# Designing a minibinder against a flavin reductase from Chloroflexota

Target, flavin reductase: MPLLKNDEETTMSDYELTGTRVEVLRHIPYGIHIITTRDHEGLHAASVSWVMQVSFEPTRLAVALRTPSRILQHVLNSQVFALNLIGREQADMAHAFFRYTHAGFDQDTLNGYRCRPGETACPLFVEAAAWIECQNVCTIQDCGDHTLIIADVVEVGMRPGAFVPLDLWESPWSYGG

Starting binder: MEEEEKKELEKQIKEILKKAVNENIDDEELKEAILKERFKFLEGLKPRALRVLLRIFKKGSPKQIAKNLKELAKRN

Nothing here has been tested at the bench: the structures come from a model, and so does every statement about how tightly a design binds.

## Helices 2, 3 and 4

The first round makes three edits to the starting binder, L30I/V52T/N68A. L30 is in helix 2, V52 in helix 3 and N68 in helix 4. L30I only reshapes a greasy side chain, V52T trades a methyl group for a hydroxyl, and N68A removes a polar amide. The model cannot place the starting binder on the target with any confidence, so none of the three old residues can be assigned a contact.

Together the edits are predicted to be neutral, and the starting binder stays the reference. The edited version has no reliable placement either, so there are no contacts from which to draw a reason.

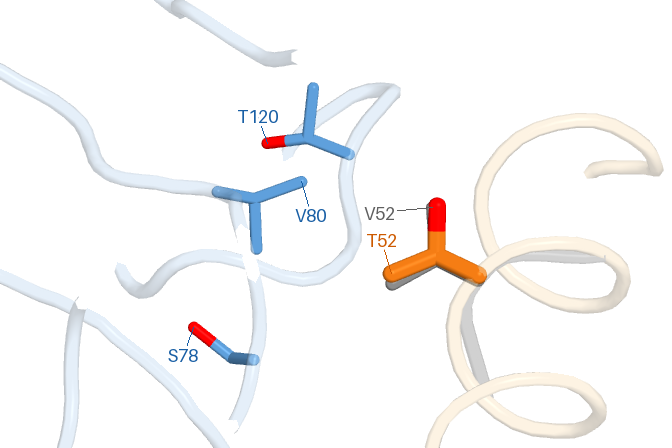
Close-up of the V52T edit, with the old side chain in gray, the new one in orange and target residues S78, V80 and T120 in blue. The close-ups each come from a single predicted structure, whose polar contacts are dashed; the text goes by what most predictions agree on, which may be fewer bonds.

The next round returns to the starting binder and tries E37R/V52T/F57Y. E37R reverses a charge on helix 2. On helix 3, V52T appears again, and F57Y adds a hydroxyl to an aromatic ring. What E37, V52 and F57 touch is still unknown, for want of a dependable pose.

This combination is predicted to bind more weakly, and none of it is kept. The new side chains cannot be placed reliably, so the loss cannot be pinned on any one of them.

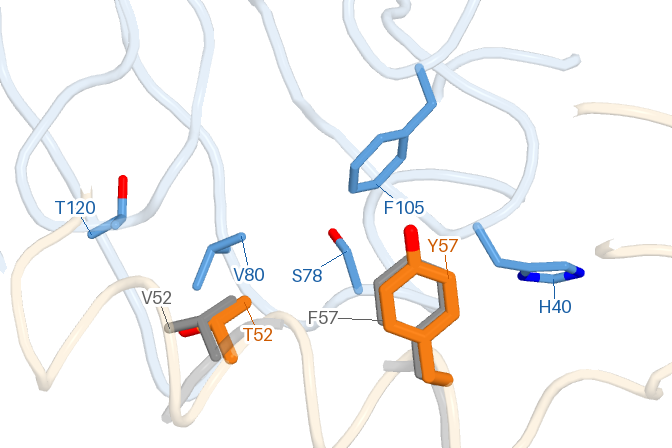
Close-up of the V52T and F57Y edits, with target residues H40, S78, V80, F105 and T120 drawn.

Two aromatic residues change in the following round, F41Y/F57M. F41 is in helix 2 and F57 in helix 3. The first edit keeps the ring and adds a hydroxyl; the second replaces the ring with a flexible, sulfur-containing chain. As before, the old contacts are unknown.

The pair is predicted to be deleterious, and the reference does not change. Again there is no trustworthy pose to explain the result or to separate one edit from the other.

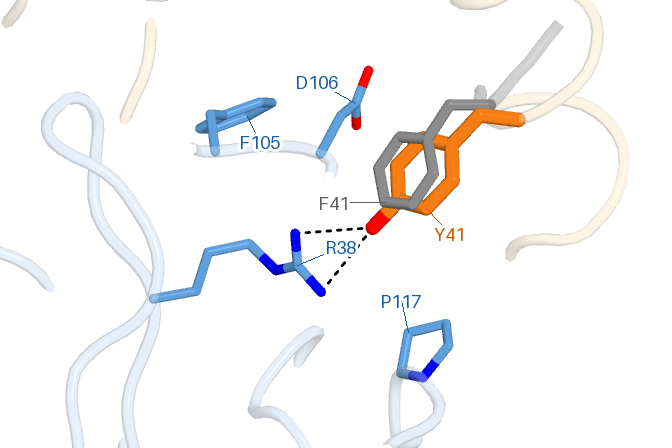
Close-up of the F41Y edit, with target residues R38, F105, D106 and P117 drawn.

## Where helices 2 and 4 meet the 104–106 loop

Now charge changes at three places at once: E37R/Q64E/L72D. E37R, seen earlier in other company, puts a positive side chain on helix 2. Q64E and L72D each add a negative one to helix 4, the second at the expense of a greasy leucine. The contacts of E37, Q64 and L72 are unknown in the reference.

The result is a large predicted gain, and all three edits are carried forward. The model also settles on a pose it trusts. In it, binder R37 lies against target D106 and forms a salt bridge with it, while D72 rests on target G104 and its side chain hydrogen-bonds to the backbone of F105. E64 only grazes target H40. The opposite charges of R37 and D106 plausibly help, but the three edits arrived together, so the gain cannot be divided among them.

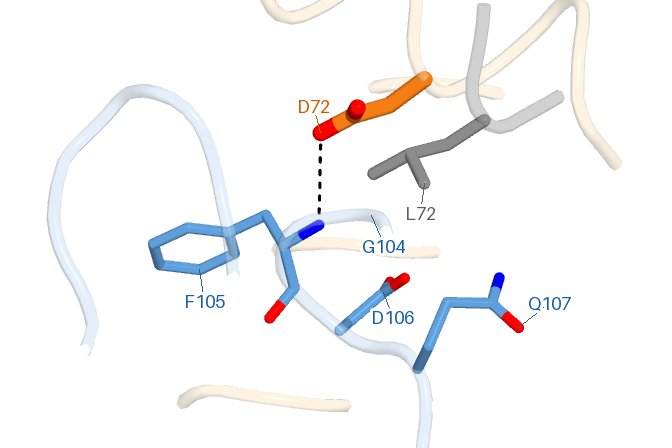
Close-up of the L72D edit, with target residues G104, F105, D106 and Q107 drawn.

## Helix 3 and the loop that follows it

This round edits L53I/K59H/G60A. L53, on helix 3, sits against target F105 and A121. K59, near the end of the same helix, makes slight contact with target N77. G60, in the loop just beyond, has no lasting contact with the target.

The new version is predicted to bind more tightly, a clear step up, and all three edits join the reference. I53 still sits against F105 and A121, H59 has no lasting contact, and A60 now rests on target H40. The added methyl group of alanine may offer H40 a small nonpolar surface that glycine lacks, though the round does not show which edit matters most.

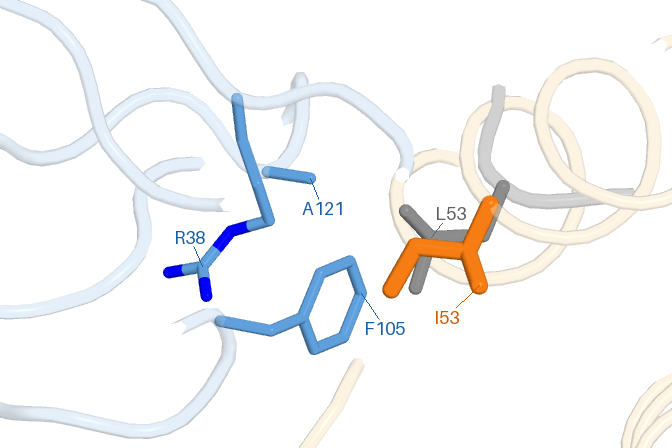
Close-up of the L53I edit, with target residues R38, F105 and A121 drawn.

## Helix 2 across from F105 and D106

A single edit comes next, L35K. L35 is in helix 2 and has no lasting contact with the target. The edit exchanges a greasy side chain for a long, positively charged one.

It brings a large predicted loss, and L35 stays. K35 does not engage the target either, but binder R38, one turn further along the helix, no longer packs against target F105. Perhaps L35 supports the binder's own fold, where a charge would be unwelcome; the interface contacts alone cannot settle this.

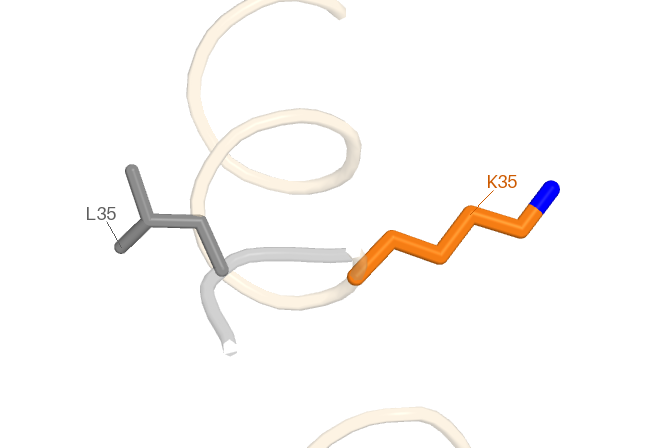
Close-up of the L35K edit, with the old binder laid onto the new pose and no target residue near enough to be drawn.

R38M/F57Y is tried next. Binder R38, in helix 2, packs against target F105 and forms a salt bridge with target D106. F57, in helix 3, packs against target H40 and F105. One edit gives up a charge for a flexible nonpolar chain; the other adds a hydroxyl to the ring, as in an earlier round.

The pair is predicted to be beneficial, and both edits enter the reference. M38 still lies along F105 and D106, without the salt bridge, and Y57 keeps F57's neighbors. V52, unedited, now packs against target A121. Methionine may suit the aromatic face of F105, while R37 is still there to answer the charge of D106. How much each edit contributes is not resolved.

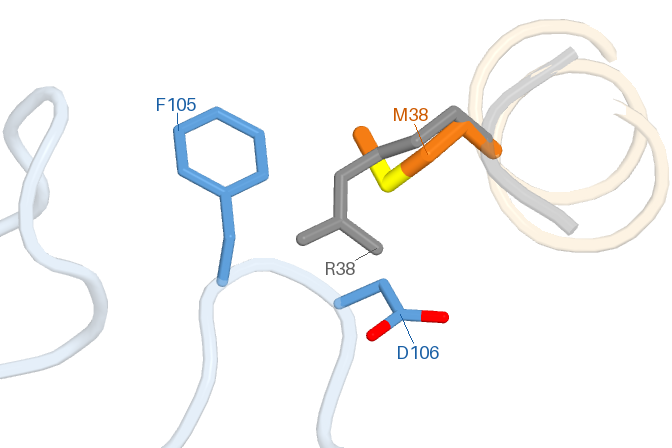
Close-up of the R38M edit, with target residues F105 and D106 drawn.

## Helix 4 beside H40 and E41

N68A returns, this time alone. N68, in helix 4, has a side chain that hydrogen-bonds to the backbone of target H40 and packs against target E41. Alanine can do neither to the same extent.

The edit is nevertheless predicted to give tighter binding, a clear gain, and A68 is carried forward. It makes only light contact with H40 and E41, so the contacts do not explain the improvement. One possibility is that a small nonpolar side chain costs less to bury here than a polar one.

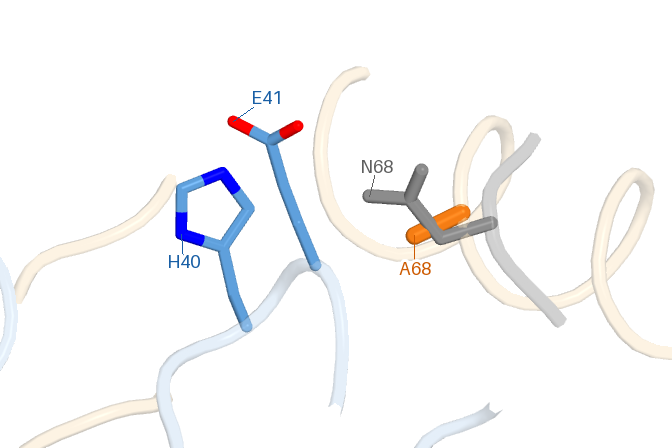
Close-up of the N68A edit, with target residues H40 and E41 drawn.

## The start of helix 3 against the 118–121 strand

The next trio is A49G/A60P/E64R. A49, near the start of helix 3, shares a backbone-to-backbone hydrogen bond with target E119 and packs against target A121. A60 rests on H40, and E64 just reaches H40.

Binding is predicted to be much weaker, and the reference stands. G49 keeps the backbone hydrogen bond but loses the packing on A121. P60 still rests on H40, and R64 brushes H40 and E41. Nearby, K46 gains packing on E119, R48 on T120 and A68 on H40, while M38 loses D106 and V52 loses A121. Glycine has no side chain to fill the space beside A121, which may be part of the problem, but proline and arginine changed in the same round.

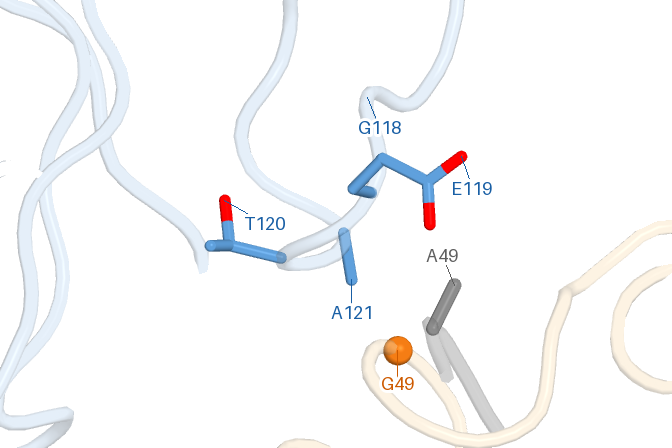
Close-up of the A49G edit, with target residues G118, E119, T120 and A121 drawn.

Larger side chains go in next, A49M/D72Y/N76Y. A49 has the contacts just described. D72 packs on G104 and hydrogen-bonds to the backbone of F105, although its negative charge sits close to that of D106. N76, at the binder's tail end, makes faint contact with target Q107.

A large predicted loss follows, and nothing is kept. M49 packs on G118 and E119 but no longer has the backbone hydrogen bond or the contact with A121. Y72 hydrogen-bonds to H102 and packs on H102, A103 and G104, and Y76 lies against D106. Meanwhile, F41 loses its packing on target R38, L45 its packing on P117, and R75 its hydrogen bond to H102. The bulk may push the binder out of its preferred seat, but no single edit can be blamed.

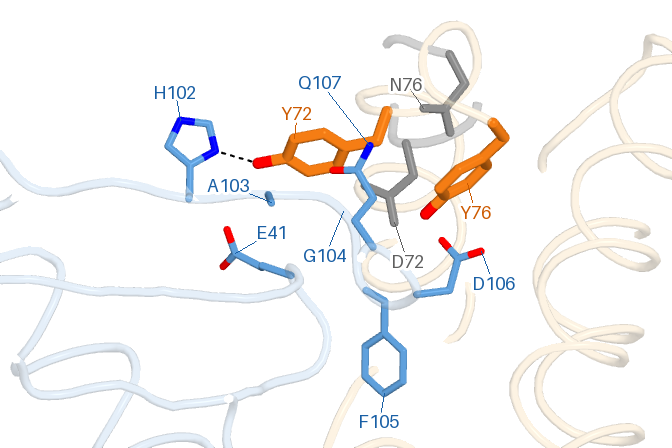
Close-up of the D72Y and N76Y edits, with target residues E41, H102, A103, G104, F105, D106 and Q107 drawn.

## Charged positions on helices 3 and 4

R55E/A68K alters charge at two sites. R55, in helix 3, has a side chain that hydrogen-bonds to the backbone of target S78. A68 touches H40 and E41 lightly.

The double edit is predicted to bind more weakly, so R55 and A68 remain. E55 has no lasting contact with the target. K68 packs on E41 and forms a salt bridge with it, yet that does not rescue the design. Losing the R55 hydrogen bond is a plausible cause, though the effect of K68 cannot be separated from it.

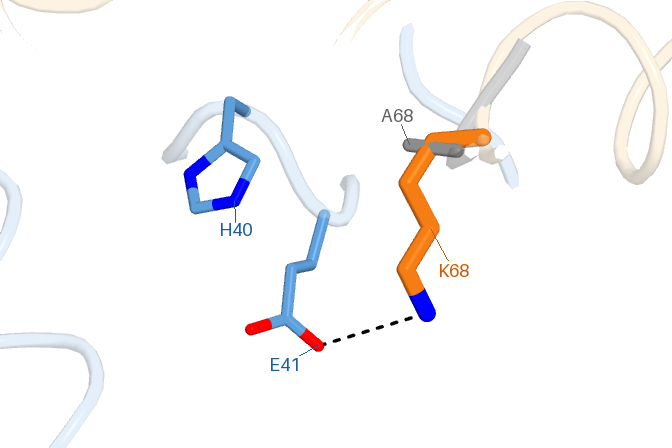
Close-up of the A68K edit, with target residues H40 and E41 drawn.

In R48K/R75M, one arginine keeps its charge and the other loses it. R48, in helix 3, packs on target E119 and E155 and forms a salt bridge with E155. R75, in helix 4, hydrogen-bonds to H102.

The model sees no real difference, and the reference keeps both arginines. K48 retains the salt bridge to E155 and the packing on E119; M75 only skims H102, A103 and G104. Keeping a positive charge opposite E155 may be what preserves binding here.

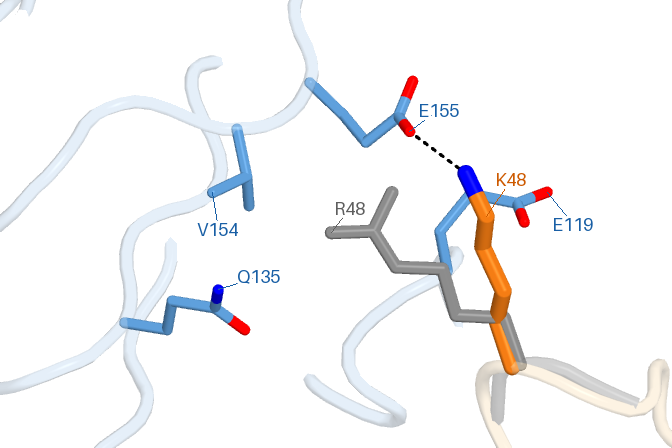
Close-up of the R48K edit, with target residues E119, Q135, V154 and E155 drawn.

## The hydrophobic contacts of helices 2 and 3

M38L/F41N/E64N touches helix 2 twice and helix 4 once. M38 packs on F105 and D106; F41 packs on target R38, F105 and D106; E64 has its slight contact with H40.

The set is predicted to be strongly deleterious and is dropped. L38 scarcely meets F105 and D106, N41 keeps only D106, and N64 touches H40 as lightly as before. Asparagine is smaller and more polar than phenylalanine, which fits the lost packing, although L38 loses ground too.

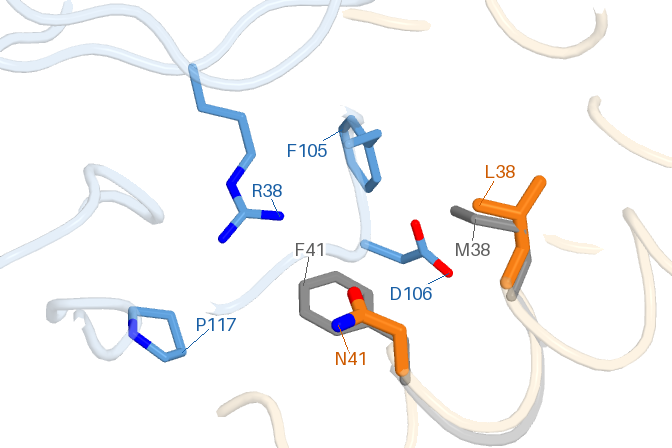
Close-up of the F41N and M38L edits, with target residues R38, F105, D106 and P117 drawn.

F41I/R48H/I56M revisits two familiar positions and adds a third. F41 and R48 have the contacts already given; I56, in helix 3, packs on target D39, H40 and S78.

This is another large predicted loss, and the reference is unchanged. The model no longer finds a pose it trusts, so the new contacts are unknown and the damage cannot be assigned to one edit.

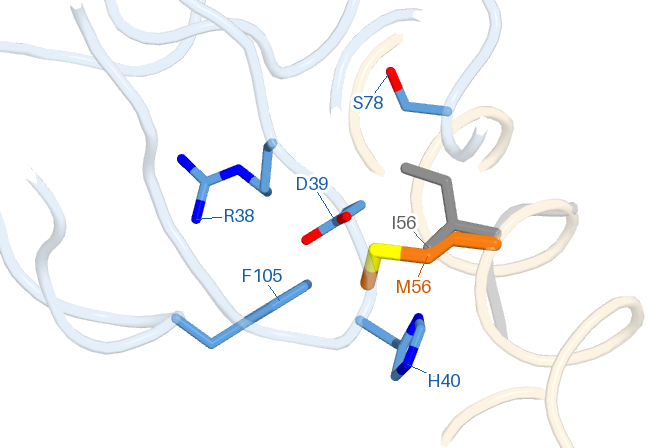
Close-up of the I56M edit, with the variant laid onto the earlier design's pose and target residues R38, D39, H40, S78 and F105 drawn.

## E64 and its neighbor H40

E64D stands alone in its round. It shortens the side chain by one carbon and keeps the negative charge, at a position that only grazes H40.

It is predicted to be neutral, and E64 stays. D64 meets H40 just as lightly; so small a contact, with the charge unchanged, gives little reason to expect a shift.

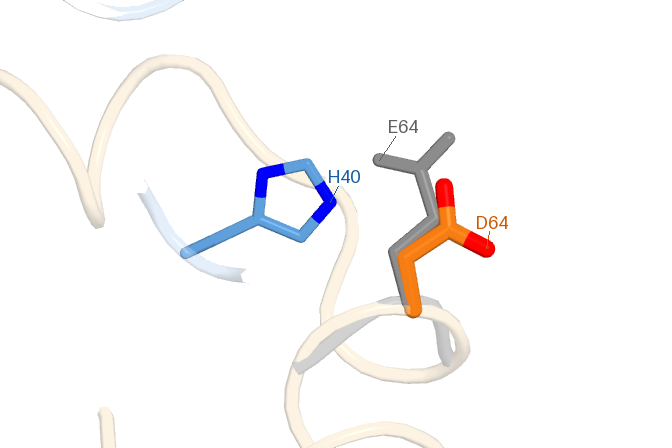
Close-up of the E64D edit, with target residue H40 drawn.

## From D106 across to the 38–40 segment

R37F/L45I/I56V spans three contact areas. R37 holds its salt bridge with D106, L45 in the loop before helix 3 packs on P117, and I56 packs on D39, H40 and S78.

Predicted binding weakens, and the edits are not adopted. I45 and V56 keep the contacts of the residues they replace, while F37 only skims D106. An uncharged ring cannot replace the salt bridge, which is the most visible change, but the other two edits may contribute.

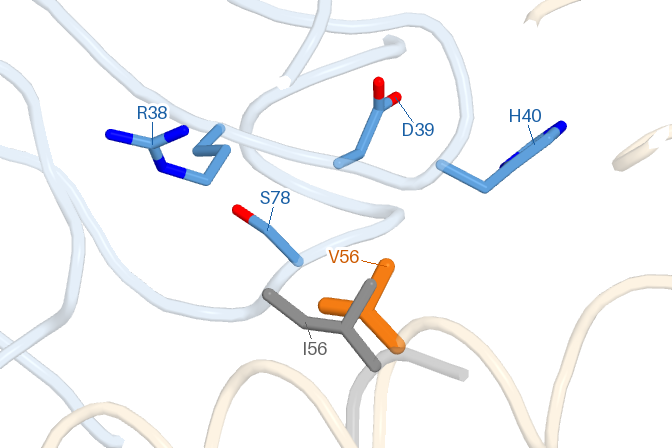
Close-up of the I56V edit, with target residues R38, D39, H40 and S78 drawn.

## I53 between F105 and A121

I53L reverses one earlier edit on its own. I53 packs on F105 and A121, and leucine has the same number of carbons in a different arrangement.

The predicted loss is large, and I53 stays. L53 still packs on F105 and A121, but M38 loses its contact with D106 and V52 its contact with A121. The shape of the side chain, rather than its greasiness, may therefore matter here.

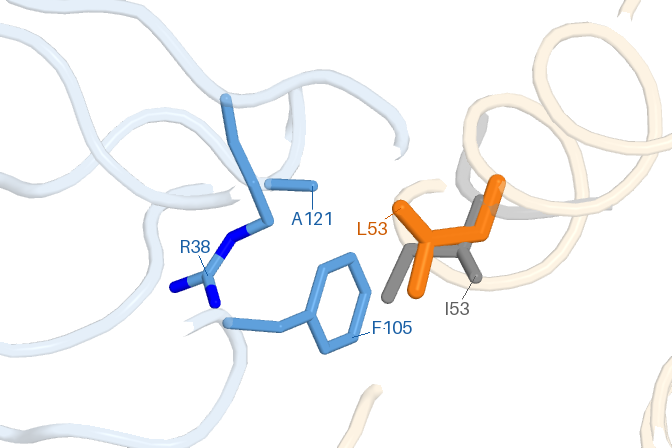
Close-up of the I53L edit, with target residues R38, F105 and A121 drawn.

## The complete interface

The best design is the reference as it stood after N68A. It is predicted to bind far more tightly than the starting binder, in a pose the model trusts.

Final binder: MEEEEKKELEKQIKEILKKAVNENIDDEELKEAILKRMFKFLEGLKPRALRVILRIYKHASPKEIAKALKEDAKRN

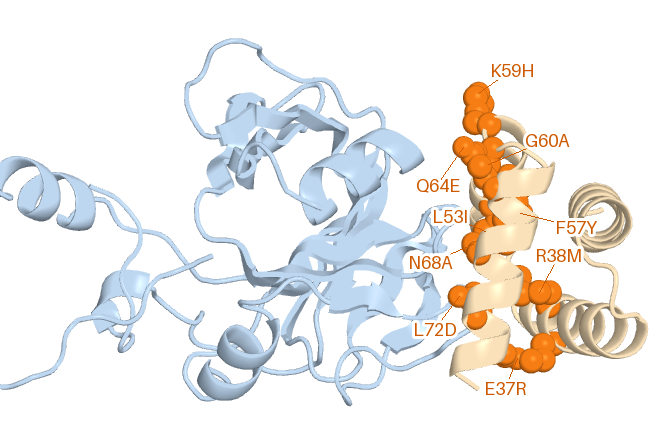
The whole final complex, with the target in pale blue, the binder in pale orange and the side chains that differ from the start shown as orange spheres.

## What this target wants from a binder

The predictions favor a nonpolar center built around target F105 and A121. I53 is the best-supported part of it, since changing it alone to leucine costs a great deal. M38, F41, V52 and Y57 surround it. At 41, tyrosine, asparagine and isoleucine appear only in losing combinations, so keeping phenylalanine is the cautious choice. I56 covers D39, H40 and S78, and L45 covers P117; their replacements also failed only in company.

Around that center, charge should complement the target. R37 faces D106, K46 pairs with E119, and R48 pairs with E155, where lysine appears to serve as well. R55 and D72 use their side chains to reach the backbone of S78 and F105. Their replacements lost those bonds in weaker designs, but never as lone edits.

Where helix 3 runs close to the strand, A49 looks like the right size: both glycine and methionine came with large losses, though always alongside other edits. At 68, small and nonpolar alanine is favored over asparagine, even at the cost of a hydrogen bond. Position 64 tolerates either acid, and the hydrogen bond from R75 to H102 seems dispensable, at least when R48 is lysine.

The things to avoid are a charge at L35, even though it does not touch the target, and bulky side chains where the helices sit close. Nor should contacts simply be counted: K68 gained a salt bridge in a weaker design, and A68 gave one up a hydrogen bond in a stronger one.